User: The surface this antibody Fv covers is mostly helical, with some loop and strand, and belongs to a DUF6508 domain-containing protein from Neobacillus.

Target sequence: MNYKKQIDYIPYFANDKTEFCKWISGYPNYDDRLGDFINSIYETDLLKKDYLDDINGKITDKDIIKAIPTSNFELLKSILTYYVRQERFCDGIWAMAAKEKVFLKILYRLREIVGQ

Starting binder: VH: DVQLQESGPSLVKPSQTLSLTCSVTGDSITINDLSWIRKFPGNRLEYMGYVDWRDETDYNPSLKSRISITRDTSKNQYYLDLNSVTTEDTATYYCANLSSGYWGQGTLVTVSA VL: DIVLTQSPATLSVTPGNSVSLSCRASQSVRYLLHWYQQKSHESPRLLIKAASTLHSGIPSRFSGSGSGTDFTLSINSVETEDFGMYFCQQVYSDSATFGGGTKLEIK

In silico complex, binder last:
Amino acid sequence: MNYKKQIDYIPYFANDKTEFCKWISGYPNYDDRLGDFINSIYETDLLKKDYLDDINGKITDKDIIKAIPTSNFELLKSILTYYVRQERFCDGIWAMAAKEKVFLKILYRLREIVGQ
Amino acid sequence: DVQLQESGPSLVKPSQTLSLTCSVTGDSITINDLSWIRKFPGNRLEYMGYVDWRDETDYNPSLKSRISITRDTSKNQYYLDLNSVTTEDTATYYCANLSSGYWGQGTLVTVSA
Amino acid sequence: DIVLTQSPATLSVTPGNSVSLSCRASQSVRYLLHWYQQKSHESPRLLIKAASTLHSGIPSRFSGSGSGTDFTLSINSVETEDFGMYFCQQVYSDSATFGGGTKLEIK
């Protein structure tokens, strides 16, 4: 599987000036490129159906983000899946993950693992 | 402003399929995923499942063998099918966008012979 | 399966007093917990999202706190329209379980 399309988002997430969403009447209006990134993830094998099995009991809630730089491929997929799918329950998760550099850290680690 | 409204039969016989529709109306906000939740007599809430903008579904494991959630984007409608119902499926059924906190008004479905 | 235990089951309060409602998770859900109010014959109303974020249009007398396994909904100076059921929901896992609720009633 080729992940170049996703890894090429690194400059987008690394840019501190990017406005990832605008909050309109308490609801997120996402930047189109963030939505495109999320949709691109669904075109890959990076999403795991049983993603919580790798998270529950293996890392603390405080340390999920701290675990990204040293995670293996299966754990990295589970962490990515967690942030991608959490939006269905809580609006704004994608914007927070972008703003707090969570997606950036995931993409850096993905690039390391796959040698790009 | 977004409004969600459940519709369907109020009475279903045991062994039949319970079928409900959620209609989404309102301006500017795009609802493109939707969950179904039910409230049993005695005030217990149960998450049933959802469908997203890619038609991917996730179902409560307790219901997975008999639940189907679908959508029709041309009608802005979402559907719940629950097969082989029993009297234990008597509940008020809600559709909701849980991420944004929009809920329908709910519809009581009684399963009785 | 993540179980949410709400306590007390019933809380009687005189309007004007302040109260705190507890929700405890069987395992950590980080900050991913919502609070709802449900009055008789109404649908649930989202009050607090992600443990502590006040939802749009909710009065500032409502607040939420906690993370991990222990969460609190606080209502400062309870008003007569606040009586009803209160539920927590974890949104960490796919089961998205709800607590059993706390009934807030007039003393």

Model: Every structure and binding outcome here is predicted by a model, and none is measured in an assay. Numbering runs sequentially along each chain, and binder residues are marked VH or VL. Each variant is built from and compared with the parent sequence, the best design so far.

User: Is the VH p.Thr30Arg variant going to bind the target worse?

Model: No, it is predicted to bind about equally. Neither threonine nor the longer, charged arginine makes a lasting target contact from this CDR-H1 position. The parent sequence stays.

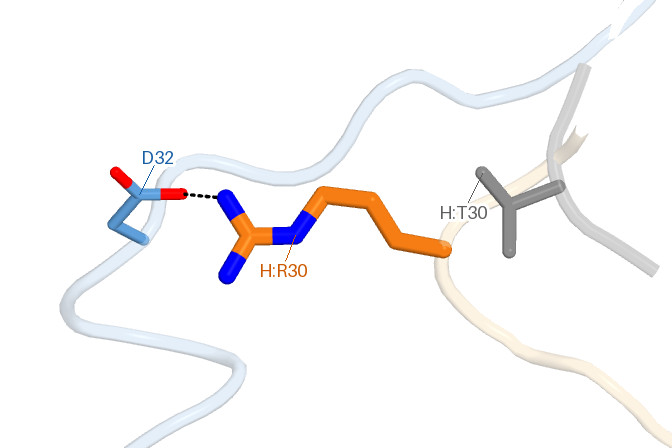
VH p.Thr30Arg near target Asp32, with the old binder laid onto the new pose, the old side chain gray, the new one orange and target residues blue. Dashes in these pictures mark polar contacts in a single prediction; some don't hold up in repeat predictions, and the text doesn't count them.

User: What's the verdict on VL p.Tyr31Asp with VL p.Lys49Arg?

Model: Unfavourable, with weaker predicted binding, so both are dropped. In CDR-L1, VL Tyr31 grazes target Ile93 and Met96, while aspartate holds no contact. In the framework, VL Lys49 forms a salt bridge with target Asp91, whereas arginine, despite its equal charge, hydrogen-bonds to that residue's backbone. Either loss could matter.

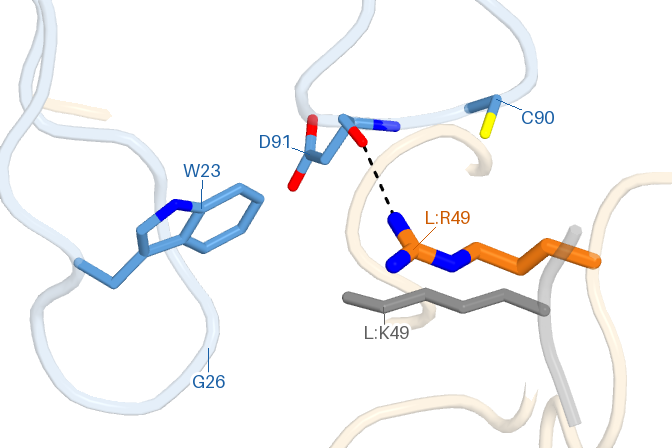
VL p.Lys49Arg beside target Trp23, Cys90 and Asp91.

User: Could VH p.Arg54Gly with VL p.Arg30Asn give the binder a tighter hold?

Model: No, the modelled hold stays similar, and neither is kept. Glycine gives up CDR-H2 packing against target Tyr42, but VH Glu56 takes on that contact, perhaps compensating. In CDR-L1, asparagine preserves the hydrogen bond to target Tyr82 and rests against target Ile59 instead of Asp61.

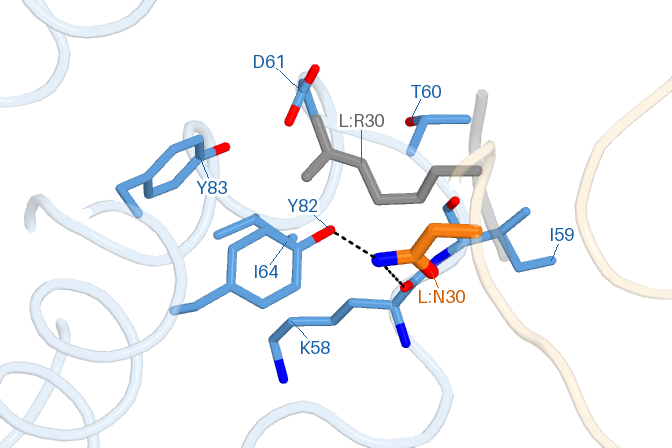
VL p.Arg30Asn among target Ile59, Asp61 and Tyr82.

User: Characterise the binding outcome of VH p.Leu98Tyr with VL p.Tyr92Arg.

Model: Severely impaired binding is predicted, and the pair is discarded. In the parent sequence, VH Leu98 in CDR-H3 lies against target Phe89, while VL Tyr92 in CDR-L3 meets target Leu52 and hydrogen-bonds to target Asn56. Added bulk or charge may disrupt this packing, but the variant cannot be placed reliably, so its contacts are unknown.

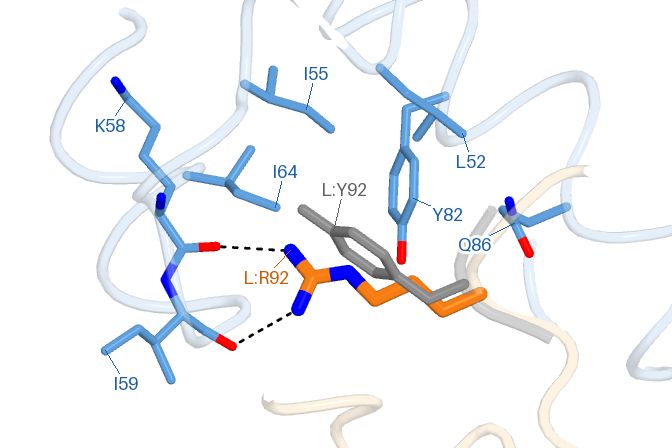
VL p.Tyr92Arg with target Leu52, Ile55 and Tyr82.

User: If VH p.Tyr102Ser and VL p.Val91Ile were made, would binding suffer?

Model: No, it is expected to hold steady. Serine in CDR-H3 keeps the hydrogen bond to target Tyr27 but loses the ring's packing. Isoleucine in CDR-L3 still touches target Phe89 and adds a hydrogen bond from its backbone to target Gln86. Neither change is adopted.

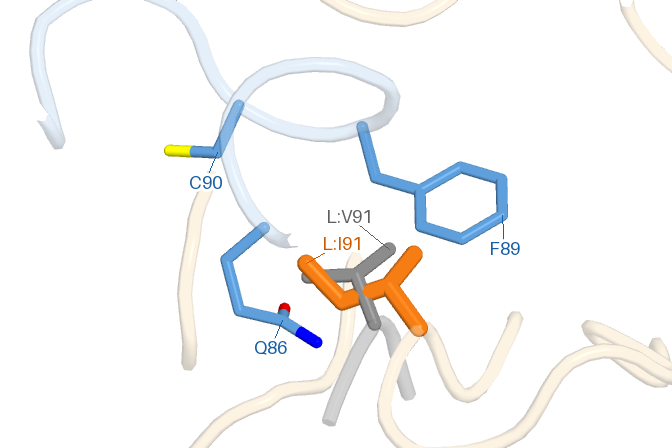
VL p.Val91Ile beside target Gln86, Phe89 and Cys90.

User: Rank VH p.Leu98Phe with VL p.Asp94Ala against the parent sequence: which binds more strongly?

Model: The parent sequence does in the prediction, so it stays. Phenylalanine still meets target Phe89, though VH Ser99 no longer does. Alanine removes the CDR-L3 salt bridge to target Arg88, and VH Asp52 loses its bridge to target Arg85. Crowding by the ring and lost charge pairing are both plausible causes.

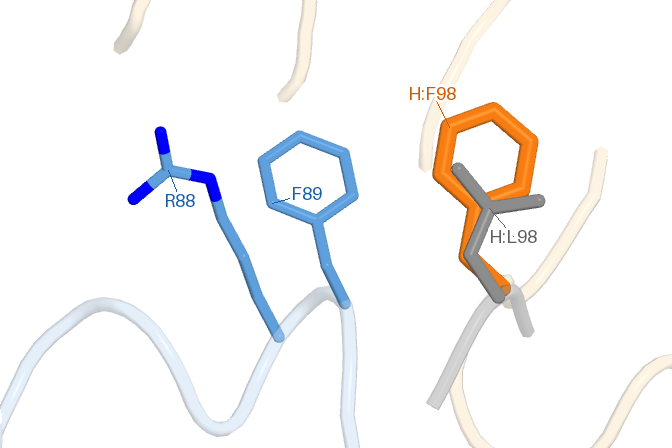
VH p.Leu98Phe beside target Arg88 and Phe89.

User: Is the variant with VH p.Arg54Val and VL p.Asp94Glu going to bind worse?

Model: No, about equally in the model. Valine lies against target Tyr42 as arginine does. Glutamate keeps the negative charge but only brushes target Lys49 and Arg88, suggesting the salt bridge to Arg88 is dispensable in this setting. The parent sequence stands.

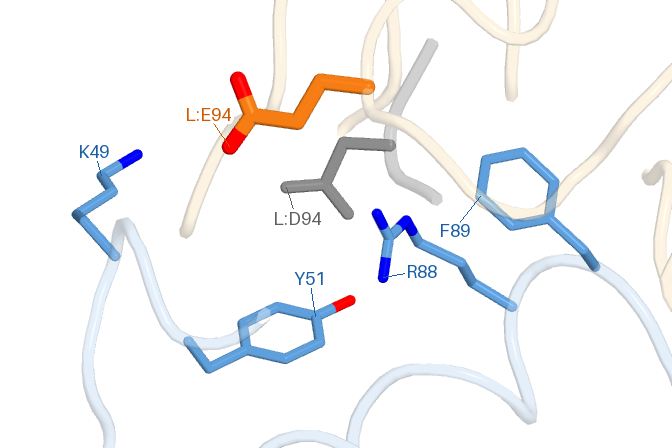
VL p.Asp94Glu near target Lys49, Tyr51 and Arg88.

User: What's the verdict on VH p.Tyr50Arg with VH p.Ser99Gly?

Model: Unfavourable: computed binding weakens, and both are dropped. Arginine in CDR-H2 still touches target Arg88, but puts positive charge near it and target Arg85. In CDR-H3, VH Ser99 fits along target Arg88 to Asp91, whereas glycine retains only a backbone hydrogen bond to Asp91. Salt bridges to target Arg85 and Asp91 also disappear. Repulsion, lost packing or both may be responsible.

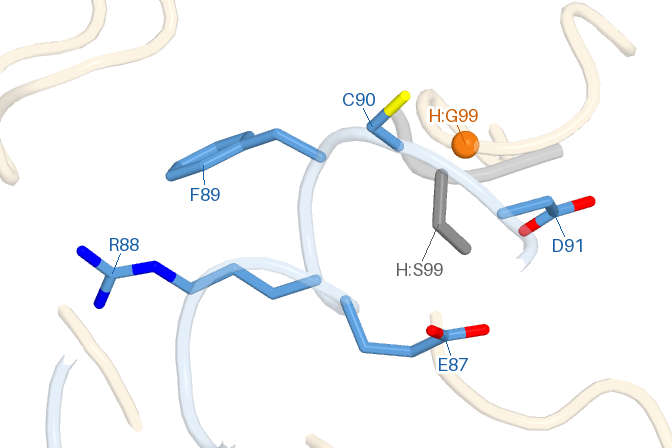
VH p.Ser99Gly alongside target Glu87 to Asp91.

User: Could VH p.Leu98Ile tighten the hold on the target?

Model: Yes, a tighter hold is predicted, and this becomes the parent sequence. Both side chains press against target Phe89, so the contacts alone don't explain the gain. Isoleucine is the same size but branches nearer the backbone, which may fit better.

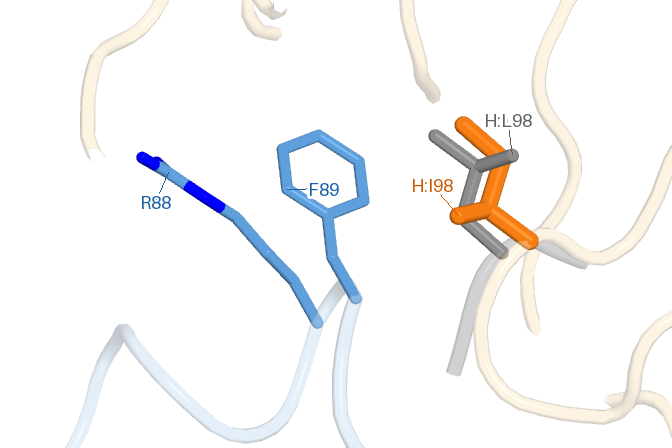
VH p.Leu98Ile beside target Arg88 and Phe89.

User: Characterise the outcome of VL p.Ser28Lys with VL p.Tyr92Lys.

Model: Greatly impaired binding is predicted, so neither is kept. VL Ser28 in CDR-L1 hydrogen-bonds to target Asp61, and VL Tyr92 nestles against target Leu52, Asn56 and Tyr82. The variant has no trustworthy bound arrangement. Again a large loss accompanies a positive residue replacing VL Tyr92, hinting that its ring matters, though neither variant isolates it.

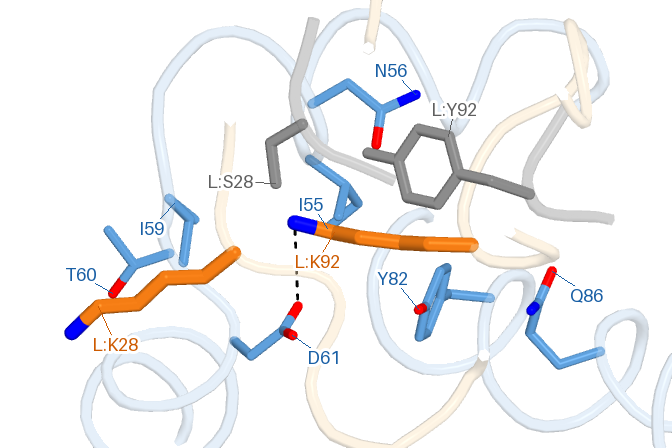
VL p.Tyr92Lys and VL p.Ser28Lys with target Asn56, Asp61 and Tyr82.

User: If VH p.Asp33Ala and VH p.Arg54Gln were made, would binding suffer?

Model: No, predicted binding actually improves, and both enter the parent sequence. In CDR-H1, VH Asp33 has no stable contact, while alanine sits against target Arg88. Glutamine keeps the packing against target Tyr42 and adds a hydrogen bond to target Asn39. Nearby, VH Asn32 gains a hydrogen bond to the backbone of target Glu87, and VH Tyr50 one to target Arg85. The smaller, neutral side chains may let these loops settle better, but the credit cannot be divided.

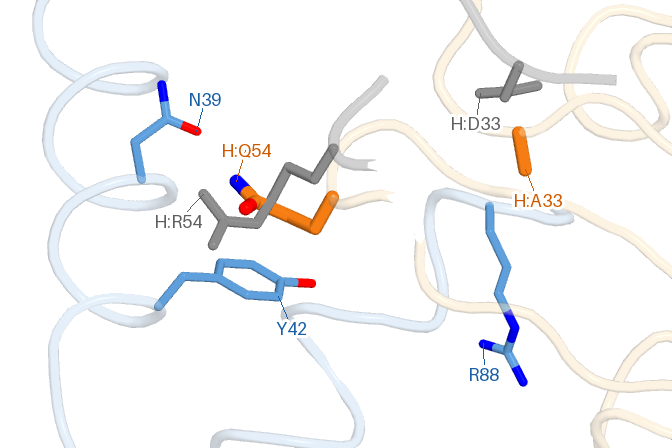
VH p.Arg54Gln and VH p.Asp33Ala with target Asn39, Tyr42 and Arg88.

User: Rank VL p.Tyr31Arg against the parent sequence: which binds more strongly?

Model: Neither; they look equivalent in the model. Tyrosine only skims target Asp61, Ile93 and Met96, and arginine finds no steady partner, even with that aspartate nearby. Tyrosine stays.

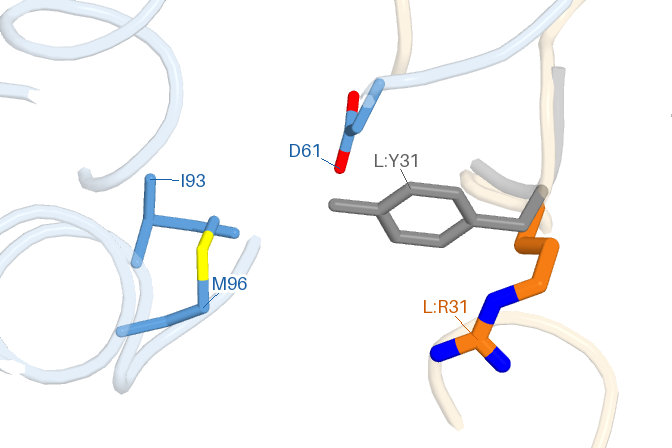
VL p.Tyr31Arg near target Asp61, Ile93 and Met96.

User: Is the variant with VH p.Ile98Glu and VL p.Ser93Asn going to bind worse?

Model: Yes, far worse by prediction, and it is discarded. Glutamate still reaches target Phe89, but VH Asn32 and Ala33 lose their newly gained contacts. In CDR-L3, serine and asparagine both merely graze the target around Leu52 and Phe89. A charge against a hydrophobic ring seems the likelier cause, although the changes come together.

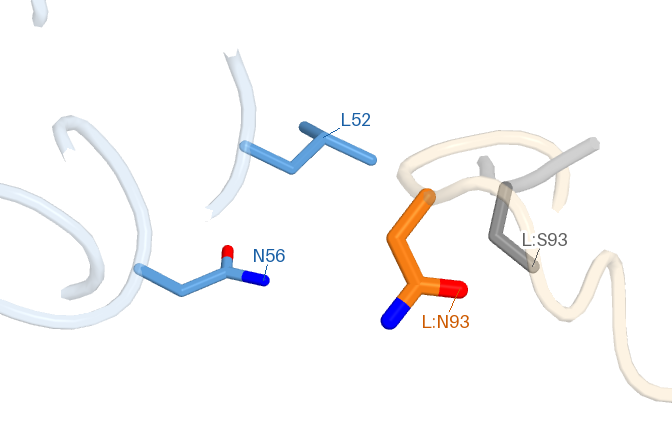
VL p.Ser93Asn near target Leu52 and Asn56.

User: What's the verdict on VL p.Arg30Leu with VL p.Asp94Glu?

Model: Neutral. Predicted binding is about the same, so the parent sequence stays. Leucine trades arginine's salt bridge to target Asp61 and hydrogen bond to target Tyr82 for hydrophobic contact with target Ile59, while still touching Tyr82. Glutamate here preserves the salt bridge to target Arg88, and VL Tyr92 loses its hydrogen bond to target Asn56.

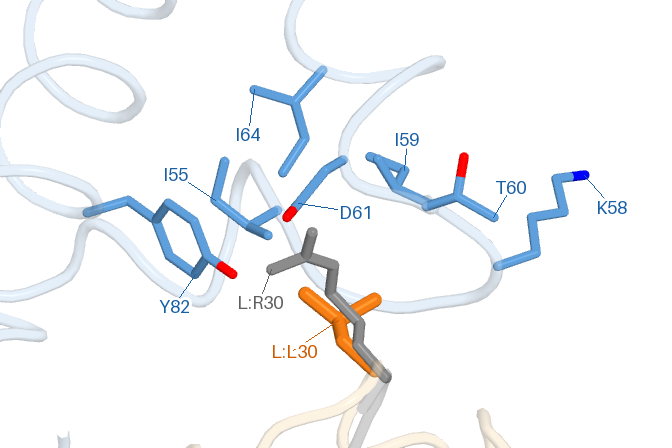
VL p.Arg30Leu among target Ile59, Asp61 and Tyr82.

User: Could VH p.Ile29Tyr with VH p.Gln54Ser give a tighter hold?

Model: No, the computed hold stays similar. Tyrosine in CDR-H1 leans on target Tyr27 as isoleucine does. Serine keeps contact with target Tyr42 but loses the hydrogen bond to target Asn39, which therefore seems inessential. Neither is carried forward.

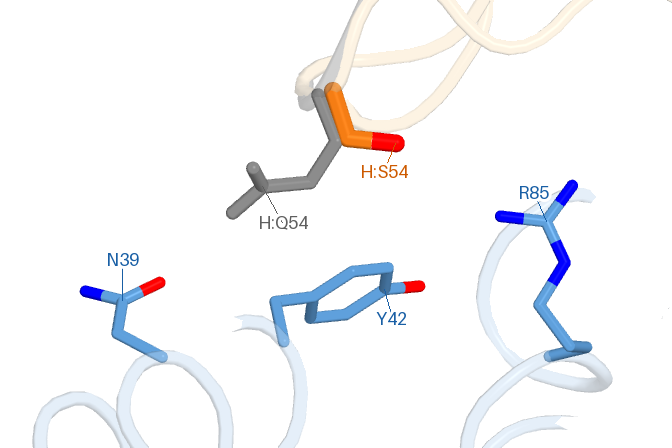
VH p.Gln54Ser near target Asn39, Tyr42 and Arg85.

User: Characterise the outcome of VH p.Tyr50Ile with VH p.Asp52Glu.

Model: Essentially unchanged binding is predicted, and neither is kept. Isoleucine still touches target Arg88, but loses tyrosine's contact with target Phe89 and hydrogen bonds to target Arg85 and Arg88. Also in CDR-H2, aspartate bridges only to Arg85, while the longer glutamate bridges to both arginines and hydrogen-bonds to target Tyr42. Gains may offset losses.

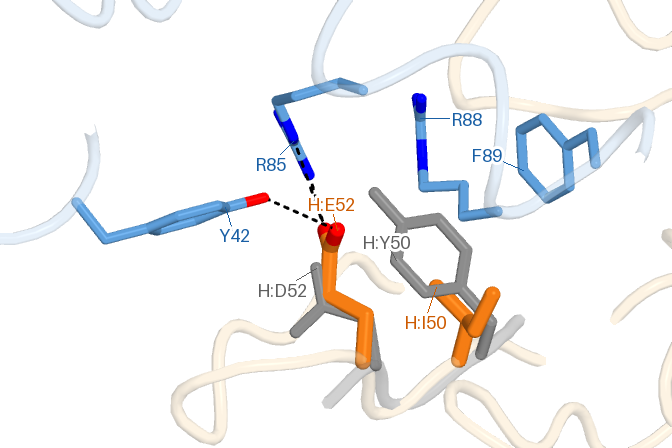
VH p.Tyr50Ile and VH p.Asp52Glu with target Tyr42, Arg85, Arg88 and Phe89.

User: If VH p.Gln54Lys and VL p.Arg30Leu were made, would binding suffer?

Model: No, it is expected to improve, and both join the parent sequence. Lysine keeps glutamine's contacts with target Asn39 and Tyr42. Leucine gives up arginine's polar bonds to target Asp61 and Tyr82, and lies along target Lys58, Ile59, Thr60 and Tyr82, while VL Tyr92 picks up target Ile55. Broader packing may help, but the same leucine is neutral alongside VL p.Asp94Glu, so the gain can only be assigned to the pair.

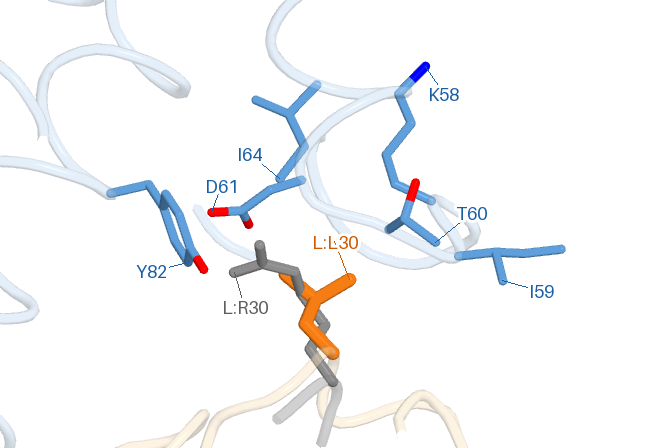
VL p.Arg30Leu among target Lys58, Ile59, Thr60 and Tyr82.

User: Rank VH p.Ile98Tyr against the parent sequence: which binds more strongly?

Model: The parent sequence, by a wide predicted margin, so isoleucine stays. Tyrosine touches target Arg88 as well as Phe89, but VH Asn32 loses its packing against target Glu87 and Arg88, and VH Trp53 leaves target Tyr42. The bulky ring probably unsettles the neighbouring loops, despite some new VL contacts.

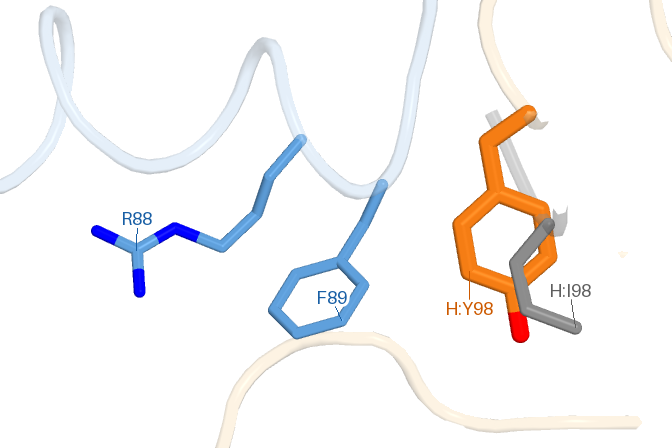
VH p.Ile98Tyr beside target Arg88 and Phe89.

User: Which design is best overall?

Model: The one carrying VH p.Asp33Ala, VH p.Arg54Lys, VH p.Leu98Ile and VL p.Arg30Leu relative to the start. It is predicted to bind far better than the starting binder, with a confidently modelled interface.

Final binder: VH: DVQLQESGPSLVKPSQTLSLTCSVTGDSITINALSWIRKFPGNRLEYMGYVDWKDETDYNPSLKSRISITRDTSKNQYYLDLNSVTTEDTATYYCANISSGYWGQGTLVTVSA VL: DIVLTQSPATLSVTPGNSVSLSCRASQSVLYLLHWYQQKSHESPRLLIKAASTLHSGIPSRFSGSGSGTDFTLSINSVETEDFGMYFCQQVYSDSATFGGGTKLEIK

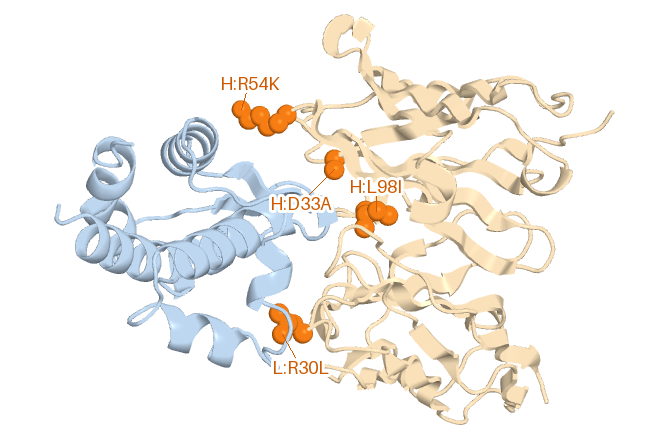
The final complex, with the target pale blue, the binder pale orange and side chains that differ from the start as orange spheres.

User: What does this target want from a binder?

Model: The predictions favour a snug hydrophobic setting for target Phe89, supplied by VH Tyr47, Tyr50 and Ile98 and VL Val91. VH position 98 gives the clearest lesson: isoleucine beats leucine, tyrosine is far worse, and pairs containing phenylalanine or glutamate also lose.

Around that centre, they favour complementary charges: VH Asp52 and Glu56 for target Arg85, VL Asp94 for target Arg88, and VL Lys49 for target Asp91. Small side chains, VH Ala33 and Ser99, fit along target Arg88 to Asp91. Aromatics cover the flanking helices, with VH Trp53 by target Ile38 and Tyr42, and VL Tyr92 by target Leu52 and Ile55. VH position 54 and VL position 30 tolerate variety, with lysine and leucine together faring best.

The predictions argue against a ring or negative charge at VH position 98. From paired changes only, they also caution against replacing VL Tyr92 with a positive residue, placing positive charge against target Arg85 and Arg88, or stripping VH Ser99 of its side chain.